Scientist: The target is a phosphopantetheine binding protein: MDSLGHDIAKLWAQHLECAEVGVDDDFFTLGGNSLSGIKIIDQVAEEYGVRLSVRDFYLAQTPARVAALIEQGRAAA

The starting antibody Fv is: VH: EVQLVQSGAEVKKPGSSVKVSCKASGYTISEYLSHWVRQAPGQSLEWIGYIYPGAGKLDYNQKFKNRATLTVDNPTNTAYMELSSLRSEDTAFYYCVNEDVNGDYWGQGTLVTVSS VL: DIQLTQSPSTLSASVGDRVTITCRASESISDYGYIEITWFQQKPGKAPKLLMYANDKLQSGVPSRFSGSGSGTEFTLTISSLQPDDFATYYCQQSDWLRLSFGQGTKVEVK

Predicted complex (target, then binder):
């Protein structure tokens, strides 16, 4: 079982101040904005060594899709 | 296959309104973010705003905020851009745009001509 | 909002030339702390086509002769060896989160 999607969902929960976030929950539906999005991008870069572009981040929309982007970036490195 | 088909060209008088439609096929338009962009003949691109109905998000370029209205009709899978209080400077091609990881999908453009 | 200014406005070039187009932003910091530039190509009577995003990421299906670079307020699109298909108008675009702005365009035409 890949736990990265769940770890990313925890980042959604932390930065959006939500009690629980599913791996398929939409960032914007949960109240995400530019500030929370930037903080998540920065934290992902710090923790996983992958800096996501803003475009890739908002098109991904969900923790599961962001986790897939992180894995693509780690594999390319 | 994703496709955006826009309504036909319009000729309008100053002071009137226009409503341009953008029918999507190949996906559910309300589940994605849609931009509207215009381009006066021979001029640059200008952003009007976006709508993301599934997330309840909507925003406008400040220039258009009091005159533009973006909506989506789910039963017809169609986005609309309405521009009121038309002026000759509003003469332009109007485009709907859907951003995607595989590139952007643009409608074919709708020429709106405003003349007295 | 961020304004984008492209230079030159028109560029005359021959097939095989190296072409460089510059996009300058009115400020170095957006609402989220940096600027990302997207580049489009547009031919007469056609909608713009995405070439590059995130300053230097090549869109799938775009020839590798196109490259992007830059940071801060200054960004460039380079065509390493101009081809006949590359005569077009090029626009830079910036998104401040989901809000868009466009440069005024650079027309690349036959010398």
């Amino acid at each position: 079982m890949d736990s990265l999607g769940h770890d990313i969902a925890k980042l959604w929960a932390q930065h959006l101040e939500c009690a629980e976030v599913g791996v398929d929950d939409d960032f914007f539906t949960l109240g995400g904005n530019s500030l929370s999005g930037i903080k998540i991008i920065d934290q992902v870069a710090e923790e996983y060594g992958v800096r996501l572009s803003v475009r890739d981040f908002y098109l991904a929309q969900t923790p599961a899709r962001v986790a897939a982007l992180i894995e693509q970036g780690r594999a390319a490195a | 296959e994703v496709q955006l088909v826009q309504s036909g060209a319009e000729v309008k008088k100053p002071g009137s309104s226009v409503k341009v439609s953008c029918k999507a096929s190949g996906y559910t338009i309300s589940e994605y973010l849609s931009h509207w962009v215009r381009q006066a003949p021979g001029q640059s691109l200008e952003w009007i705003g976006y709508i993301y109905p599934g997330a309840g998000k909507l925003d406008y370029n400040q220039k258009f905020k009091n005159r533009a209205t973006l909506t989506v009709d789910n039963p017809t899978n169609t986005a609309y851009m309405e521009l009121s209080s038309l002026r000759s400077e509003d003469t332009a091609f109007y485009y709907c745009v859907n951003e995607d990881v595989n590139g952007d999908y643009w409608g074919q453009g709708t020429l709106v001509t405003v003349s007295s | 909002d961020i304004q984008l200014t492209q230079s030159p406005s028109t560029l005359s070039a021959s097939v095989g030339d190296r072409v460089t187009i510059t996009c300058r932003a009115s400020e170095s910091i957006s609402d989220y702390g940096y600027i990302e530039i997207t580049w489009f190509q547009q031919k007469p009577g056609k909608a713009p086509k995405l070439l590059m995003y995130a300053n230097d990421k090549l869109q799938s299906g775009v020839p590798s002769r196109f490259s992007g670079s830059g940071s801060g307020t200054e960004f460039t699109l380079t065509i390493s060896s101009l081809q006949p298909d590359d005569f077009a108008t090029y626009y830079c675009q910036q998104s401040d989160w989901l809000r868009l702005s466009f440069g005024q365009g650079t027309k690349v035409e036959v010398k």

Where do they meet?

Colleague: On a mostly helical surface, where target F28, V54, Y58 and L59 offer hydrophobic packing and target R55 a positive charge. I call the binder's heavy and light chains HC and LC, numbering each sequentially. Every structure here is predicted, and every effect reflects a computed score for the interface rather than a measurement.

Scientist: Call the best design so far the baseline. What do HC D100Y and LC L98S do?

Colleague: The pair is far inferior by the score. HC D100 makes a backbone hydrogen bond to target R55, while LC L98 rests against target F28 and Y58. Serine would cover those rings poorly, but the variant has no reliable pose, and either substitution could be responsible.

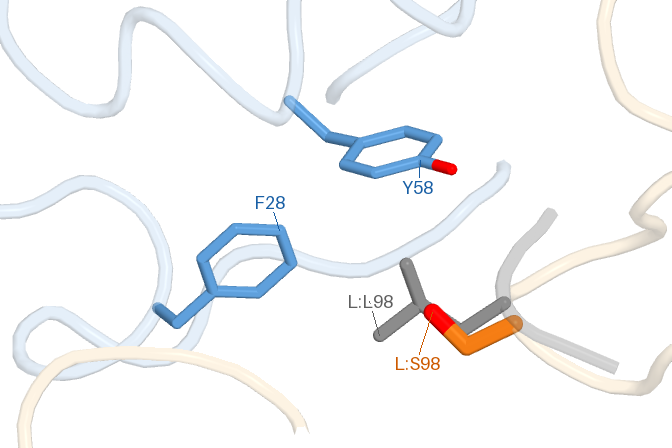
LC L98S is overlaid on the baseline pose near target F28 and Y58, with the old side chain gray, the new orange and target residues blue. In every panel, a dashed line is a polar contact in that particular model; the discussion ignores those that don't recur across predictions.

Scientist: What about HC E99N, LC Y32S and LC L98G?

Colleague: By the score, this step is inferior. HC E99 forms a salt bridge with target R55 and a hydrogen bond with Y58; LC Y32 covers target I38 and V54. The new contacts are uncertain, though shrinking both LC side chains plausibly sacrifices packing.

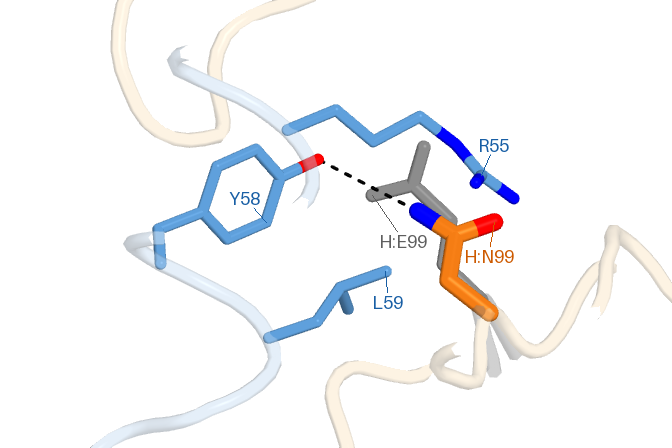
HC E99N is shown with target R55, Y58 and L59.

Scientist: And LC E36S with LC L98A?

Colleague: That is far inferior. LC E36 lies against target S53 and V54 and hydrogen-bonds to the V54 backbone. Serine may not reach, and alanine offers less surface than leucine, but there is no dependable pose to confirm either.

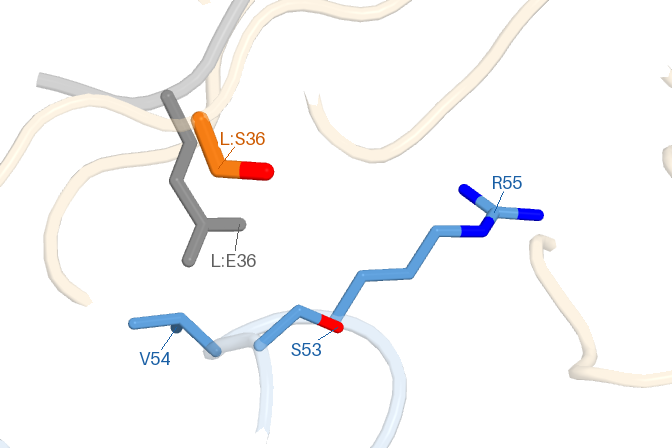
LC E36S is overlaid on the baseline pose beside target S53, V54 and R55.

Scientist: How do HC A55L, LC Y32L and LC Y34F fare?

Colleague: They are inferior by the score. Originally HC A55 touches target F28, and both LC tyrosines touch target V54. The replacements are all hydrophobic, so shape or the lost hydroxyls may matter, though their placement is unresolved.

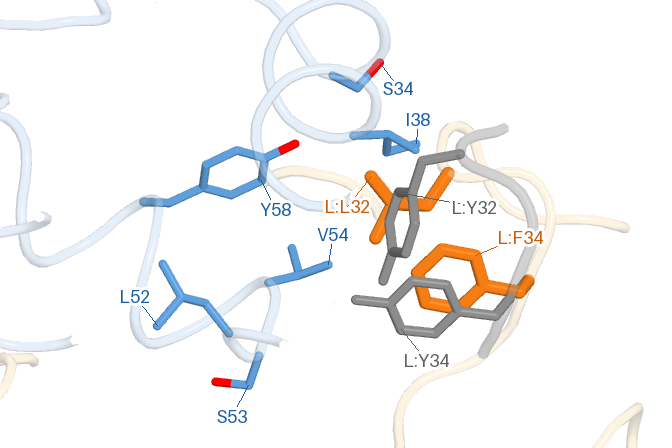
LC Y32L and Y34F appear with target S34, I38, L52, S53, V54 and Y58.

Scientist: What does LC W97F do alone?

Colleague: It gives an inferior design. The tryptophan spreads over target F27, F28, N33, S34, G37, V54 and F57. In this baseline a smaller ring probably fills that patch less well, although the variant cannot be placed with confidence.

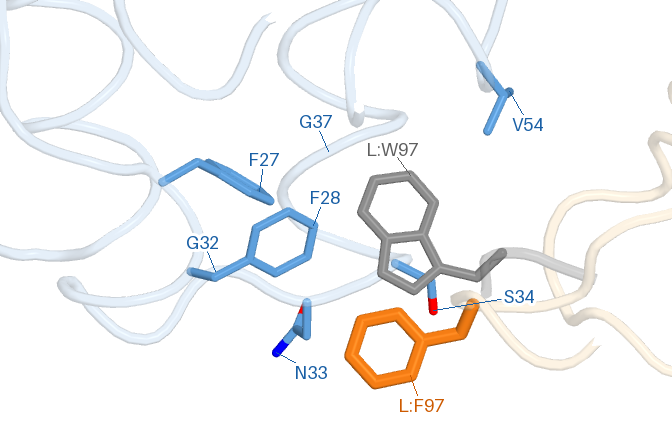
LC W97F is shown among target F27, F28, G32, N33, S34, G37 and V54.

Scientist: What about LC G33P, E36T and Y53T?

Colleague: Together they are far inferior by the score. LC G33 has no consistent target contact, LC E36 holds the target V54 backbone, and LC Y53 leans on target R55. Proline could distort the loop and the threonines could fall short, but the resulting arrangement is uncertain.

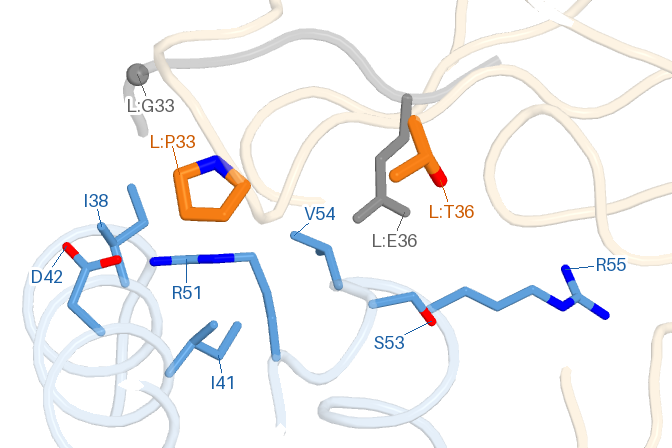
LC E36T and G33P are overlaid on the baseline pose near target I38, I41, D42, R51, S53, V54 and R55.

Scientist: And LC Y32F, Y53L and W97S?

Colleague: This combination is far inferior. It alters side chains that cover target I38, V54, R55 and the patch around F28, and yields no trustworthy pose. Exchanging a broad ring for serine is a likely cost, though this step does not isolate it.

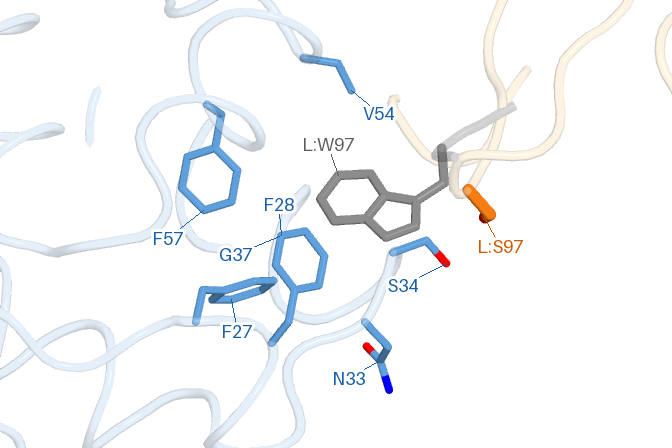
LC W97S is overlaid on the baseline pose with target F27, F28, N33, S34, G37, V54 and F57.

Scientist: How about LC D31L with LC W97L?

Colleague: The score marks it far inferior. LC D31 has no stable contact to lose, which suggests that leucine replaces tryptophan's flat surface poorly. With the new geometry unclear, an indirect effect of LC D31L remains possible.

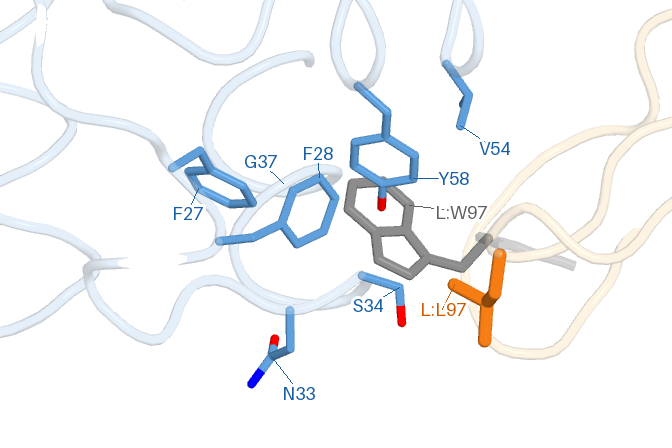
LC W97L appears with target F27, F28, N33, S34, G37, V54 and Y58.

Scientist: What happens with HC E31T and LC K57R?

Colleague: The result is about level, so the starting design remains the baseline. HC position 31 only grazes target Q61 either way. Where LC K57 brushes target S53, arginine hydrogen-bonds to the target R51 backbone and forms a salt bridge with target D56. Those added contacts bring no evident net benefit.

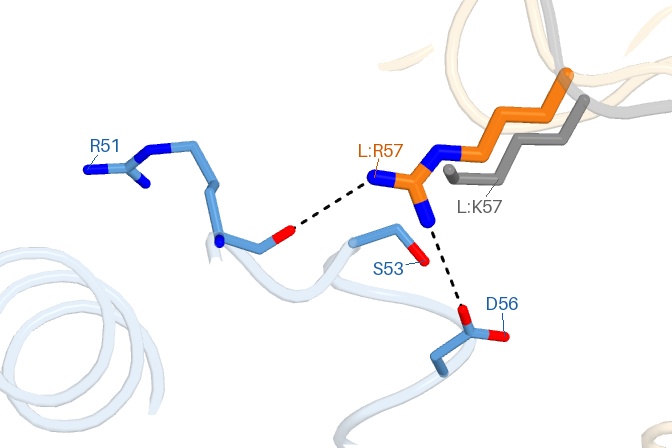
LC K57R is shown with target R51, S53 and D56.

Scientist: And HC E99P alone?

Colleague: It is superior by the score and becomes the baseline. Glutamate's links to target R55 and Y58 give way to proline packing against target L59, and HC G54 gains a backbone hydrogen bond to target T29. Proline may favorably shape CDR-H3, and the charge may be dispensable because HC D104 also pairs with target R55.

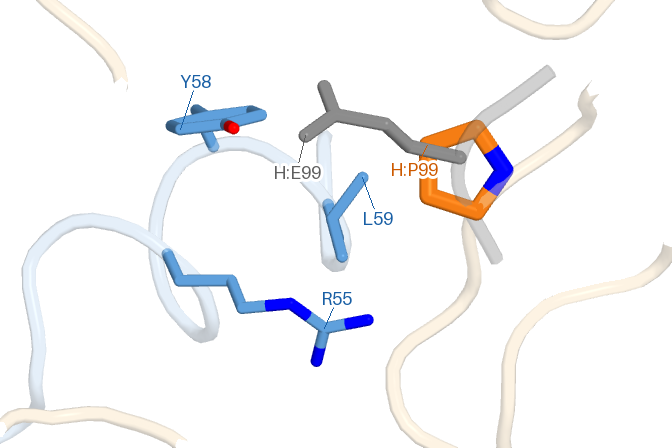
HC E99P appears beside target R55, Y58 and L59.

Scientist: What do HC K57I, LC W97F and LC L100Y do?

Colleague: They make a superior design, and all three are carried forward. HC I57 packs against target F28 as lysine does, without the charge. LC F97 keeps target F28, N33 and S34, trading F27, V54 and F57 for G32 and Y58. Neither residue at LC position 100 steadily touches the target. Since LC W97F alone is inferior in the starting design, its companions or HC P99 may compensate or change its fit.

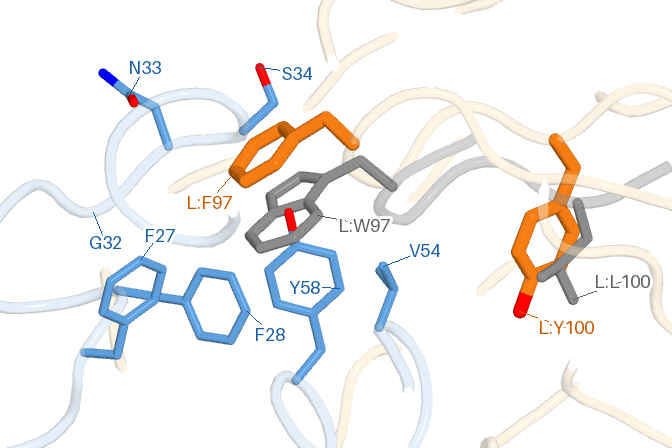
LC W97F and L100Y are shown with target F27, F28, G32, N33, S34, V54 and Y58.

Scientist: What about HC V101G, G103Y and D104E?

Colleague: By the score, that is far inferior. In the baseline HC V101 meets target L59, HC G103 skims target R55, and HC D104 supplies the salt bridge. Lost packing, crowding or an overlong acid could each contribute; the predicted pose is too uncertain to say.

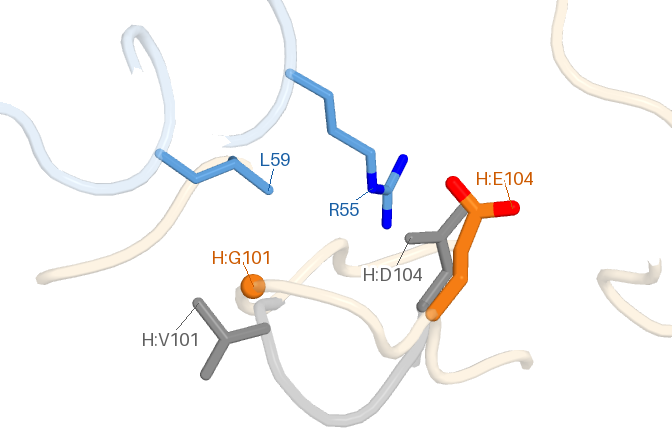
HC V101G and D104E appear with target R55 and L59.

Scientist: And HC L33Y with LC S95D?

Colleague: This pair is far superior by the score and joins the baseline. Neither original residue makes a lasting target contact. HC Y33 now packs against target F28, Y58 and L59, hydrogen-bonding to target Q61 and the Y58 backbone. LC D95 touches and hydrogen-bonds to target Y58. Meanwhile LC F97 gains target F27, G37 and F57 and loses N33. Engaging target Y58 from both chains plausibly explains the gain, but neither substitution can take sole credit.

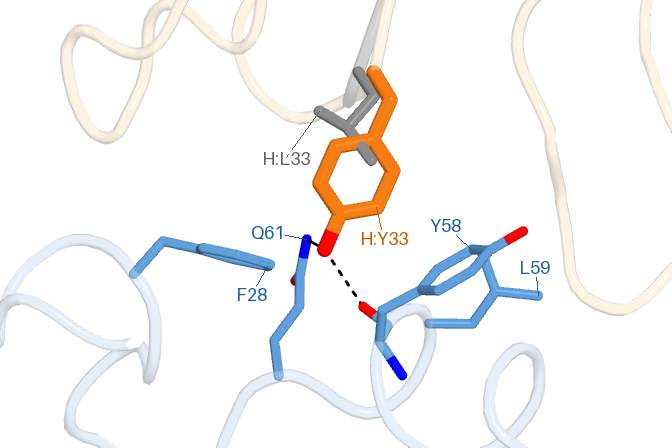
HC L33Y is shown with target F28, Y58, L59 and Q61.

Scientist: How does LC E36F fare?

Colleague: It is far inferior to the baseline. Phenylalanine's side chain cannot reproduce glutamate's hydrogen bond to the target V54 backbone, and it may crowd target S53. That is inference without a reliable pose, but here the loss belongs to a single substitution.

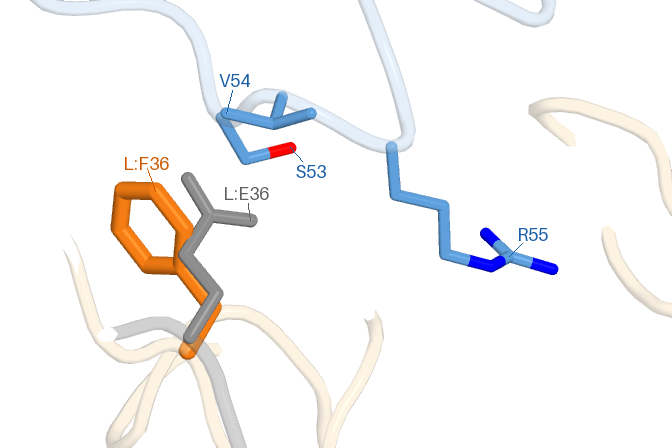
LC E36F appears beside target S53, V54 and R55.

Scientist: What about HC P99D with LC E36T?

Colleague: The step is far inferior by the score. HC P99 now only lightly touches target R55 and L59, while LC E36 still holds the target V54 backbone. The variant's contacts are unresolved, but aspartate may loosen the loop, and threonine may be too short for that hydrogen bond.

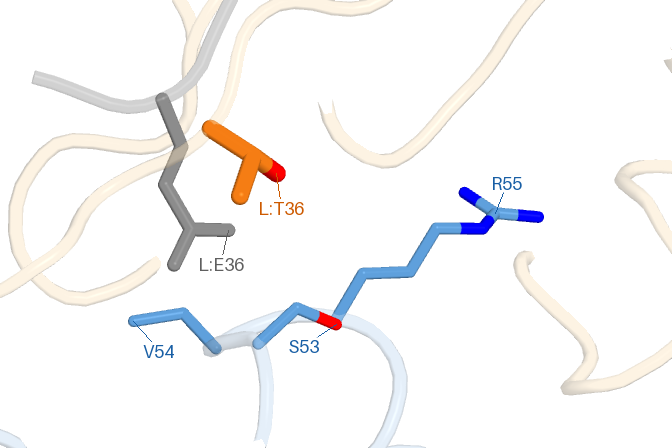
LC E36T is overlaid on the baseline pose near target S53, V54 and R55.

Scientist: Which design is best overall?

Colleague: The one carrying HC L33Y, K57I and E99P with LC S95D, W97F and L100Y. It is far superior to the start by the score, and its interface is confidently predicted. Its sequence is: VH: EVQLVQSGAEVKKPGSSVKVSCKASGYTISEYYSHWVRQAPGQSLEWIGYIYPGAGILDYNQKFKNRATLTVDNPTNTAYMELSSLRSEDTAFYYCVNPDVNGDYWGQGTLVTVSS VL: DIQLTQSPSTLSASVGDRVTITCRASESISDYGYIEITWFQQKPGKAPKLLMYANDKLQSGVPSRFSGSGSGTEFTLTISSLQPDDFATYYCQQDDFLRYSFGQGTKVEVK

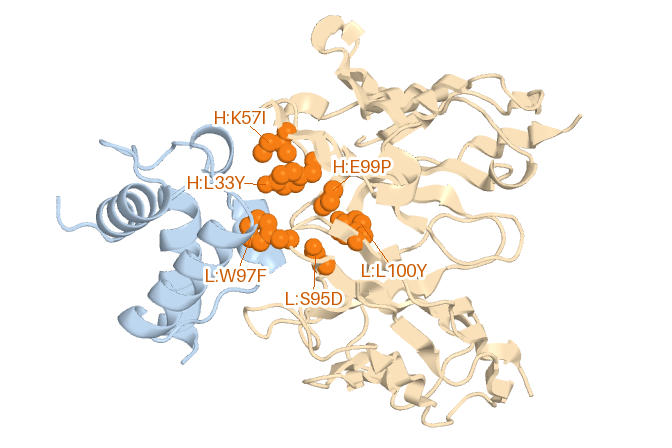
The whole final complex shows the target in pale blue, the binder in pale orange and side chains that differ from the start as orange spheres.

Scientist: What does this target want from a binder?

Colleague: The predictions favor aromatic and aliphatic cover around target F28, supplied by HC Y33, Y52, A55 and I57 and LC F97 and L98. Hydrogen bonds border that patch: HC Y33 and LC D95 engage target Y58, and HC Y52 reaches target D26 and Q61. Nearby, they favor glutamate at LC position 36 for the target V54 backbone, and proline at HC position 99. The best design also keeps acidic HC D104 at target R55, hydrophobic HC V101 at target L59, and LC tyrosines at target I38 and R55.

They argue against phenylalanine at LC position 36. Less certainly, because the substitutions come in combinations, they discourage shortening LC E36 or L98, removing the ring at LC position 97, or reshaping HC V101, G103 and D104 together. An extra salt bridge at the edge does not guarantee better predicted binding.